# Mutating a minibinder against an HD/PDEase domain-containing protein

The target was an HD/PDEase domain-containing protein from Candidatus Shapirobacteria.

Target sequence: MGNIDLSKHEALYGSFDGGHDRQHLIAVRNCALKLAKKYAPNKTDLVYIAATLHDIGLSIDRENHEIEGEKLIRSDLYLKSQLSPDDFEELCHSVGQHRASTGKPKSIVAKIISDADRGGGSNDPGEQFSRAYWYGKKNYPDLTDDEQIWRAAKHQTEKFSPGNYGRRTYFPETEIRLKKIIDPIIKAYKNQDLKFLKSLVKPLLHLY

Starting binder: GPVDLTPAERDLVDLHFALTAVRLTLEPGAAIAARGGKSERPDPDSDNDGRPRTPAQNQADFDRNLRNALALLPEVLREM

The two are predicted to dock like this:
């Protein structure tokens, strides 16, 4: 794959959420590369590109970001010129199928990206919980702080409880990582442990 | 396989990318406006509790996304 230049794609990301979204992309990409080293070592360059680009559709339409991201990448004449037809198709598929709730990844790269995106590639329950908390502060500002805590914990529990869409993983490493970052949140929600949940919240400026 | 692009060819594929981002941003914006600015799908990746996004949230996203896509255009095109 040589030195494929993603600077224009990364500029589109940085423009929509600044450096904070870049840290999320780096975390997911690092997680994806670890999986690729074990499960697809001959495709690490493609995994790097797919992880970098997986959320590019947020720059188009948040509600349908996996669909719009795939549309944008499928039309990309630069990437099409740099990748074999099979790698280009696998890249497009990986972008379009990466969401836990709607994706049906069929290829090894698409499965790696879907798993790496789970929990934002995080290894820290505080980081995971804080992202959910601050999303609610930004997008539902009428909620009290306690309501924000319970909303975030409830949503994490509903998404990631065993058998639910966020917990459907392709690799055992992902299940191990999710146990580490999510199960403390689920336990605290079920036990109504507001103090522990509050202790997980990091200041927004310190998350990235 | 990989193709070495001339600087002019690289400029053209970069312009095409930016124009495509603008076009795709405008298409969903018109559809959302036609529905009164409300989303039709839950946003499961936003860590919300399944509530649809509000018209104000969608308008803010549209304004930001369009501004960001336009910023990729060469300076002369951004003045249009």
């Amino acid at each position: 794959m040589g030195n494929i230049d993603l600077s224009k794609h990364e500029a589109l990301y940085g423009s929509f959420d600044g450096g904070h979204d870049r840290q999320h992309l780096i975390a997911v990409r690092n997680c994806a590369l670890k999986l690729a080293k074990k499960y697809a070592p001959n495709k690490t360059d493609l995994v790097y590109i797919a992880a970098t680009l997986h959320d590019i559709g947020l720059s188009i339409d948040r509600e349908n970001h996996e669909i719009e991201g795939e549309k944008l990448i499928r039309s990309d004449l630069y990437l099409k010129s740099q990748l074999s037809p099979d790698d280009f198709e696998e890249l497009c598929h990986s972008v379009g199928q990466h969401r836990a709730s709607t994706g049906k990844p069929k290829s090894i790269v698409a499965k790696i990206i879907s798993d790496a995106d789970r929990g934002g590639g995080s290894n820290d329950p505080g980081e995971q919980f804080s992202r959910a908390y601050w999303y609610g502060k930004k997008n539902y500002p009428d909620l009290t702080d306690d309501e924000q805590i319970w909303r975030a914990a409830k949503h994490q529990t509903e998404k990631f409880s065993p058998g639910n869409y966020g917990r459907r993983t392709y690799f055992p490493e992902t299940e191990i990582r999710l146990k580490k970052i999510i199960d403390p949140i689920i336990k605290a929600y079920k036990n109504q442990d507001l103090k522990f949940l509050k202790s997980l919240v990091k200041p927004l400026l310190h998350l990235y | 396989g990989p193709v070495d692009l001339t600087p002019a060819e690289r400029d053209l594929v970069d312009l095409h990318f930016a124009l495509t981002a603008v076009r795709l941003t405008l298409e969903p914006g018109a559809a959302i406006a036609a529905r009164g600015g409300k989303s039709e799908r839950p946003d499961p990746d936003s860590d919300n509790d399944g509530r649809p996004r509000t018209p104000a949230q969608n308008q803010a996203d549209f304004d930001r996304n369009l501004r960001n896509a336009l910023a990729l255009l060469p300076e002369v095109l951004r003045e249009m």

All structures and binding effects described here, however plausible, were computed rather than measured.

## Variant 1: L5Q and R53K

In the starting binder, the first reference, loop residue L5 rested on target Y78. Binder R53, also in a loop, hydrogen-bonded to target Y135 and lay against the like-charged target R62. The variant ranked far worse and could not be placed reliably. Losing leucine's hydrophobic contact or arginine's hydrogen bond may have mattered, but the effects could not be separated.

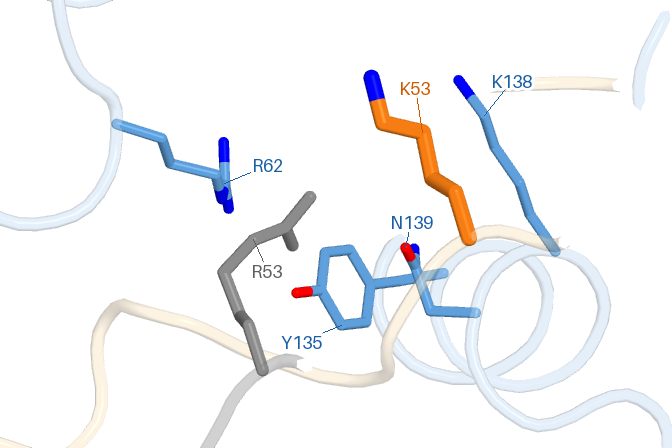
R53K overlaid on the reference pose near target R62, Y135, K138 and N139, with the old side chain gray, the new one orange and target residues blue. Each close-up shows one of several predicted models, with close polar atoms joined by dashes; the text counts only contacts that most of the models share.

## Variant 2: A21T and R41K

A21, in the binder's first helix, touched target L12. Binder loop residue R41 contacted target E63, hydrogen-bonded to N64 and formed a salt bridge with E66. Together the mutations were predicted to weaken binding. The binder shifted, T21 met target L72, and K41 had no lasting contact. Lysine keeps the charge, but perhaps could not replace arginine's broad hydrogen-bonding group.

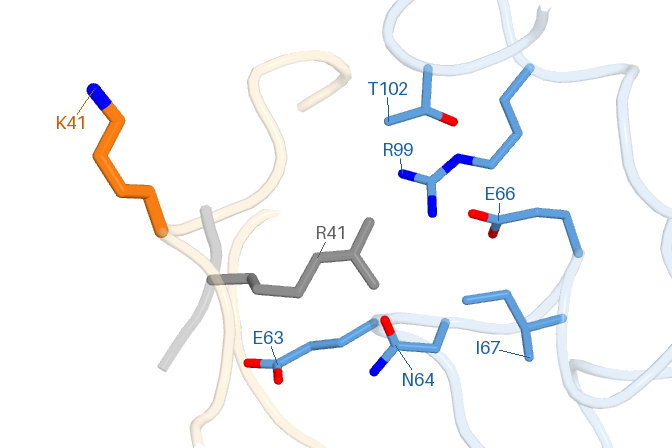
R41K beside target E63, N64, E66 and R99.

## Variant 3: P44L

Binder loop residue P44 lay against target R99 and Y165, and its backbone hydrogen-bonded to K159. The variant ranked worse. Leucine touched target S101 and made backbone hydrogen bonds to H155 and Y165, but the binder moved, and its N65 lost contact with target S59 and I60. That rearrangement may have cost more than the new contacts supplied.

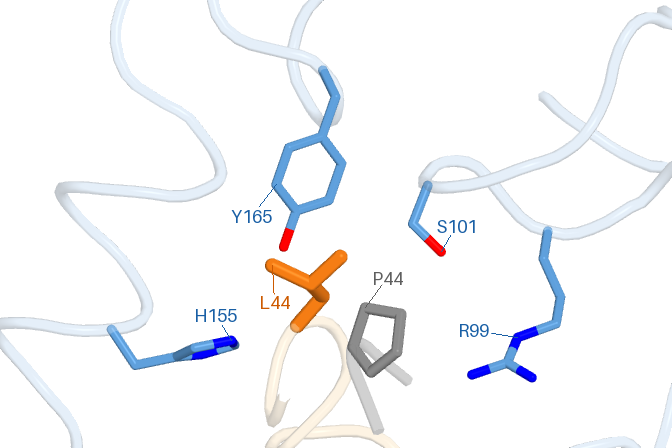
P44L among target R99, S101, H155 and Y165.

## Variant 4: F17K and R35K

On the binder's first helix, F17 nestled among target K8, H9, L12 and L72, while R35 only grazed target E63. This variant was expected to be a much weaker binder. No dependable binding mode emerged. F17K is the likelier cause, though it was not tested alone, because it put a positive charge beside two leucines and another lysine.

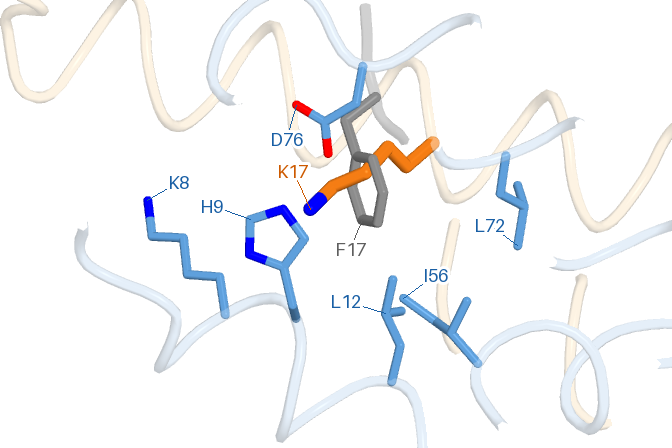
F17K with target K8, H9, L12 and L72.

## Variant 5: P44F and D47R

In the binder's central loop, P44 contacted target R99, K159 and Y165, and D47 contacted target A132, R151 and H155. The pair was predicted to be very harmful. The binder adopted a different pose, with F44 on target L204 and Y208 and R47 on target S15. The added bulk, the reversed charge or both probably suited the original site poorly.

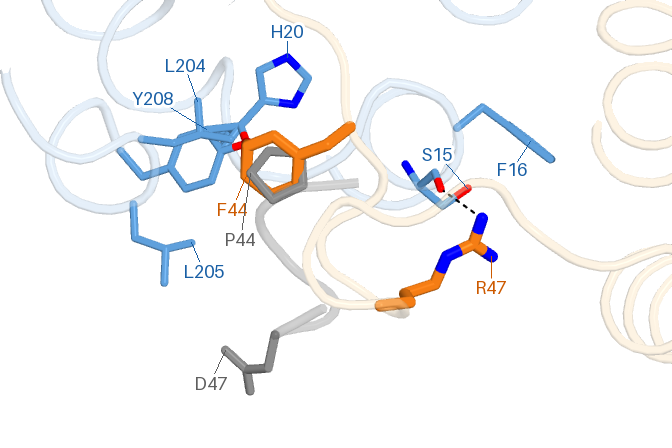
P44F and D47R near target S15, L204 and Y208, with the old binder overlaid on the new pose.

## Variant 6: E40T

Binder loop residue E40 hydrogen-bonded to target E63 through its backbone. With threonine, the design ranked far worse, and its placement was uncertain. A backbone contact does not explain this, although threonine's branching close to the main chain might have disfavored the loop's shape.

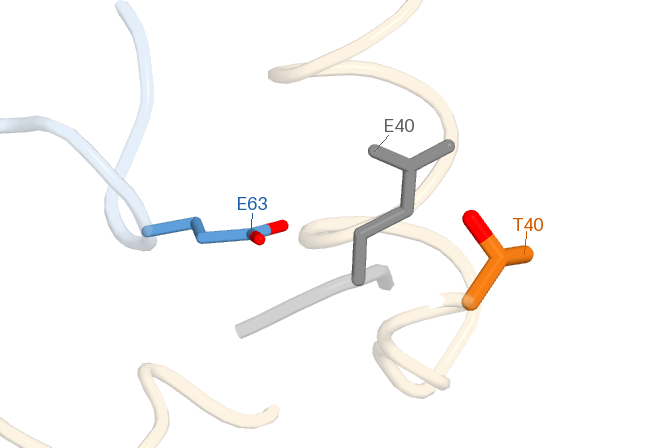
E40T overlaid on the reference pose beside target E63.

## Variant 7: D45I

D45, in the same binder loop, formed a salt bridge with target R99. The variant was predicted to bind far more weakly. Isoleucine found no stable partner, the pose shifted, and binder D43 also lost its bridge to R99. This suggests that the aspartate anchored the loop to a positively charged patch.

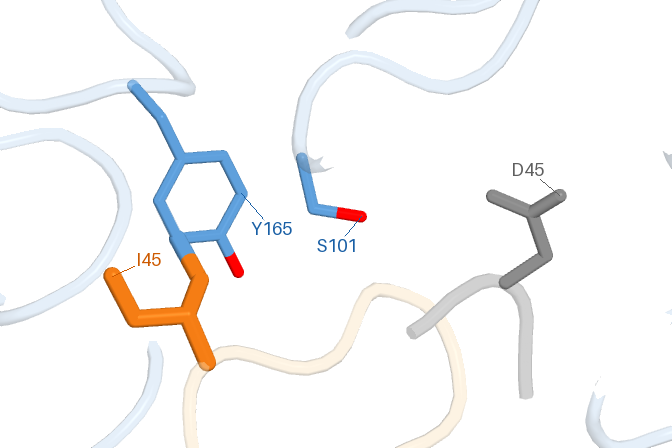
D45I near target S101 and Y165, with the old binder overlaid on the new pose.

## Variant 8: T25I

T25, in the binder's first helix, only brushed target S59 and I60. The mutation was predicted to strengthen binding. Isoleucine settled against target I60, while binder N65 stopped packing there. A nonpolar side chain probably covered this hydrophobic spot better than threonine did. T25I was carried forward in the new reference.

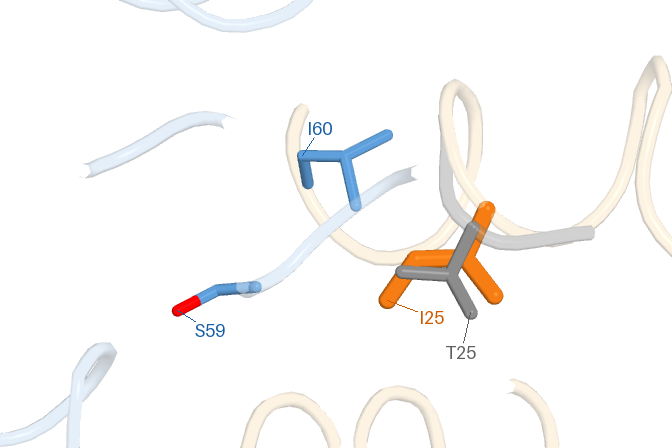
T25I beside target S59 and I60.

## Variant 9: D43Y

In the new reference, binder loop residue D43 made only marginal contact with target R62. The variant ranked about the same and was not kept. Tyrosine reached target S101 and Y165, but binder E40 and R41 lost their backbone hydrogen bonds to target E63, possibly cancelling the gain.

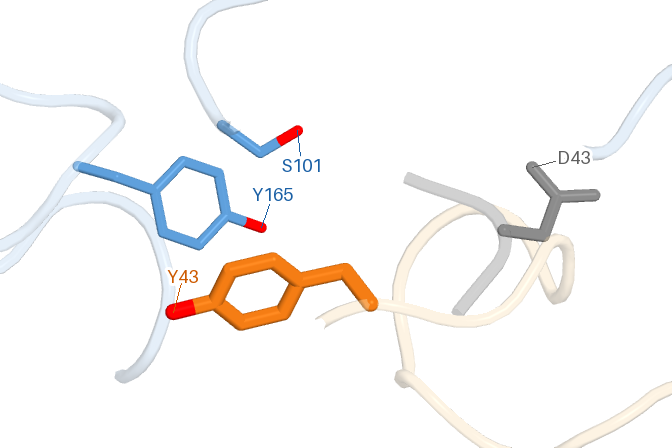
D43Y near target S101 and Y165, with the old binder overlaid on the new pose.

## Variant 10: E40Y

Binder E40 still held target E63 through its backbone. Tyrosine was predicted to be harmless, and the reference stayed unchanged. The backbone hydrogen bond survived, so glutamate's charge appeared dispensable. This fits a shape problem for threonine, though E40T was tested without T25I.

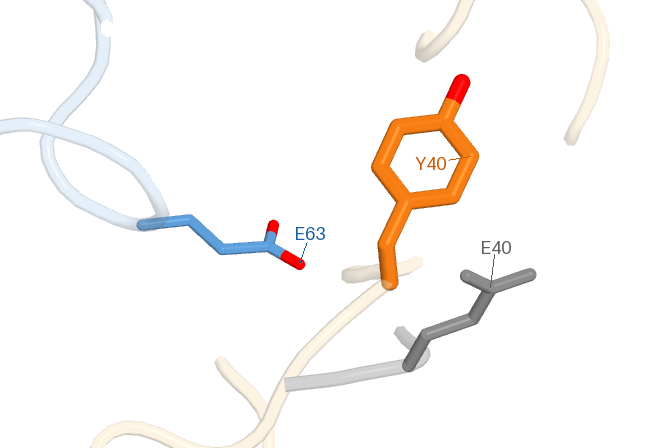
E40Y beside target E63.

## Variant 11: S39R and R53Q

In the binder's central loop, S39 hydrogen-bonded to target E63, and R53 lay against target R62. Predicted binding hardly changed, and neither mutation was retained. R39 formed salt bridges with target D61 and E63, while Q53 scarcely reached target R62 and Y135. Gains and losses may have balanced, or the bridges may have added little because charged groups must shed water to pair.

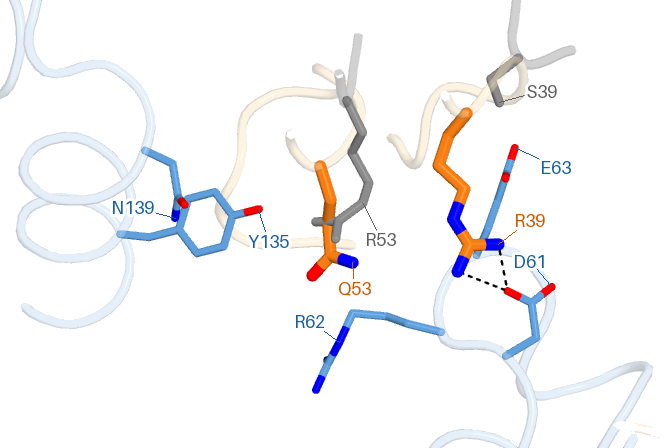
S39R and R53Q with target D61, R62, E63 and Y135.

## Variant 12: V3S and R51K

V3, in the binder's opening loop, made backbone hydrogen bonds to target S81 and Q82. R51, in its central loop, contacted target Y140 and formed a salt bridge with D142. The variant ranked roughly level with the reference and was set aside. Both new residues made only faint contact, suggesting that the original interactions contributed little.

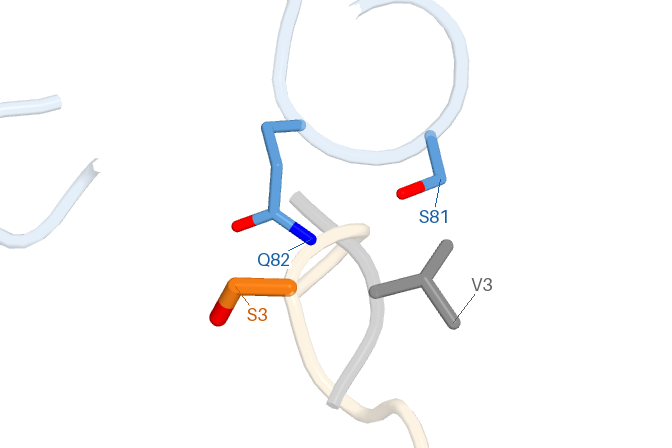
V3S beside target S81 and Q82.

## Variant 13: P28A and P44L

In the reference, P28 in the binder's first helix had no persistent contact, and P44 only skimmed target R99, H155 and K159. The variant was predicted to bind more tightly, and both mutations entered the reference.

A28 touched target D61. L44 packed against target S101 and Y165, with a backbone hydrogen bond to the latter, and binder D47 gained a salt bridge with target R131. P44L had ranked worse in the starting design, so its effect probably depended on context: here proline had fewer interactions to lose. Alternatively, alanine, which suits a helix better than proline, may have supplied the benefit.

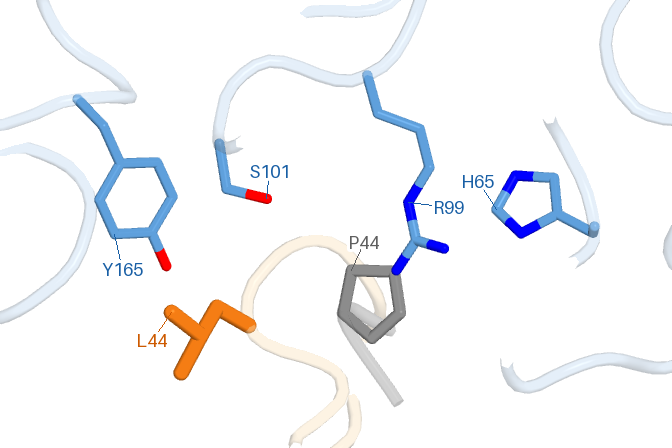
P44L among target H65, R99, S101 and Y165.

## Variant 14: R10K

R10, in the binder's first helix, formed a salt bridge with target D5 and leaned on Y78. The mutation was predicted to be harmless but was not adopted. Lysine kept both interactions, so either long, positive side chain seemed adequate.

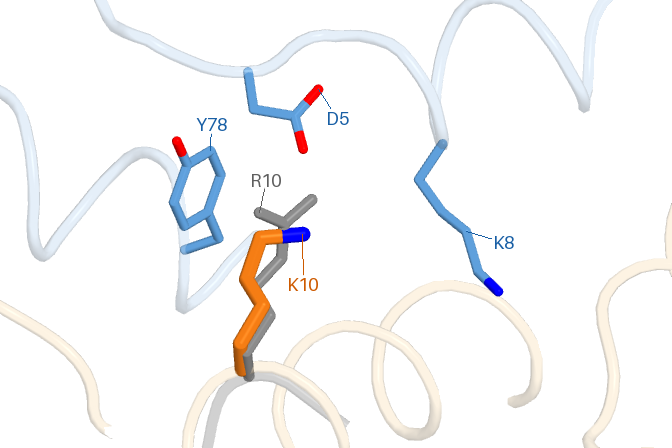
R10K near target D5, K8 and Y78.

## Variant 15: N58H

N58, in the binder's second helix, had no consistent target partner. The ranking was essentially unchanged, and the reference stood. Histidine touched target E63, but binder R41 lost its backbone hydrogen bond there, and binder E75 lost a salt bridge to target K8. These changes may have offset one another.

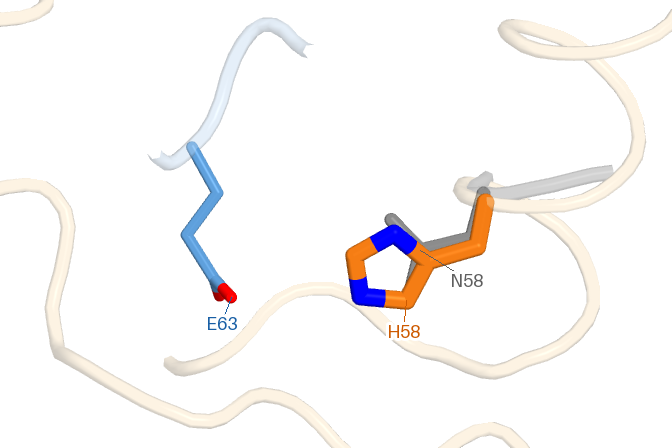
N58H beside target E63.

## The final design and what the target wants

The best design overall was variant 13, carrying T25I, P28A and P44L. It was expected to be a stronger binder than the start, and its interface was modelled with confidence.

Final binder: GPVDLTPAERDLVDLHFALTAVRLILEAGAAIAARGGKSERPDLDSDNDGRPRTPAQNQADFDRNLRNALALLPEVLREM

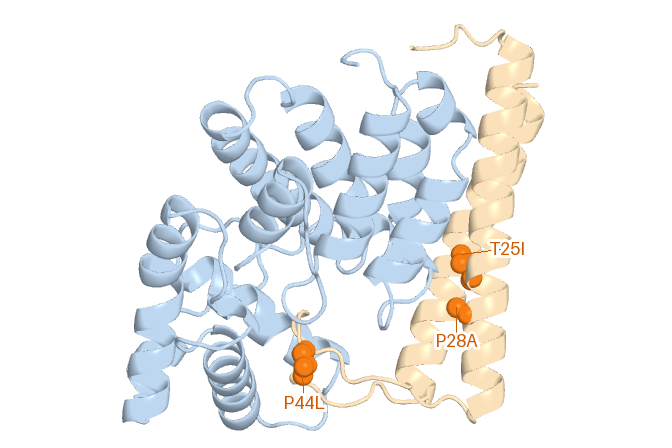
The final complex, with the target pale blue, the binder pale orange and the T25I, P28A and P44L side chains as orange spheres.

The predictions favor a hydrophobic face on the binder's first helix, with aromatic F17 against target L12 and L72, and aliphatic L24 and I25 against target I60. In the binder's central loop, they favor an acidic residue at 45 to pair with target R99, and probably arginine at 41 for target E63, N64 and E66. Binder D47, facing target R131, also looks worth keeping, although positions 17, 41 and 47 were only changed alongside others. Alanine at 28 and leucine at 44 were favored as a pair, with I25 present.

The predictions argue against a hydrophobic replacement for binder D45, threonine at 40 and, less certainly, a charge at 17 or phenylalanine at 44 combined with arginine at 47. Extra contacts at binder positions 39, 43 and 58 brought no predicted gain in the variants tried, so each new contact should be weighed against those lost elsewhere.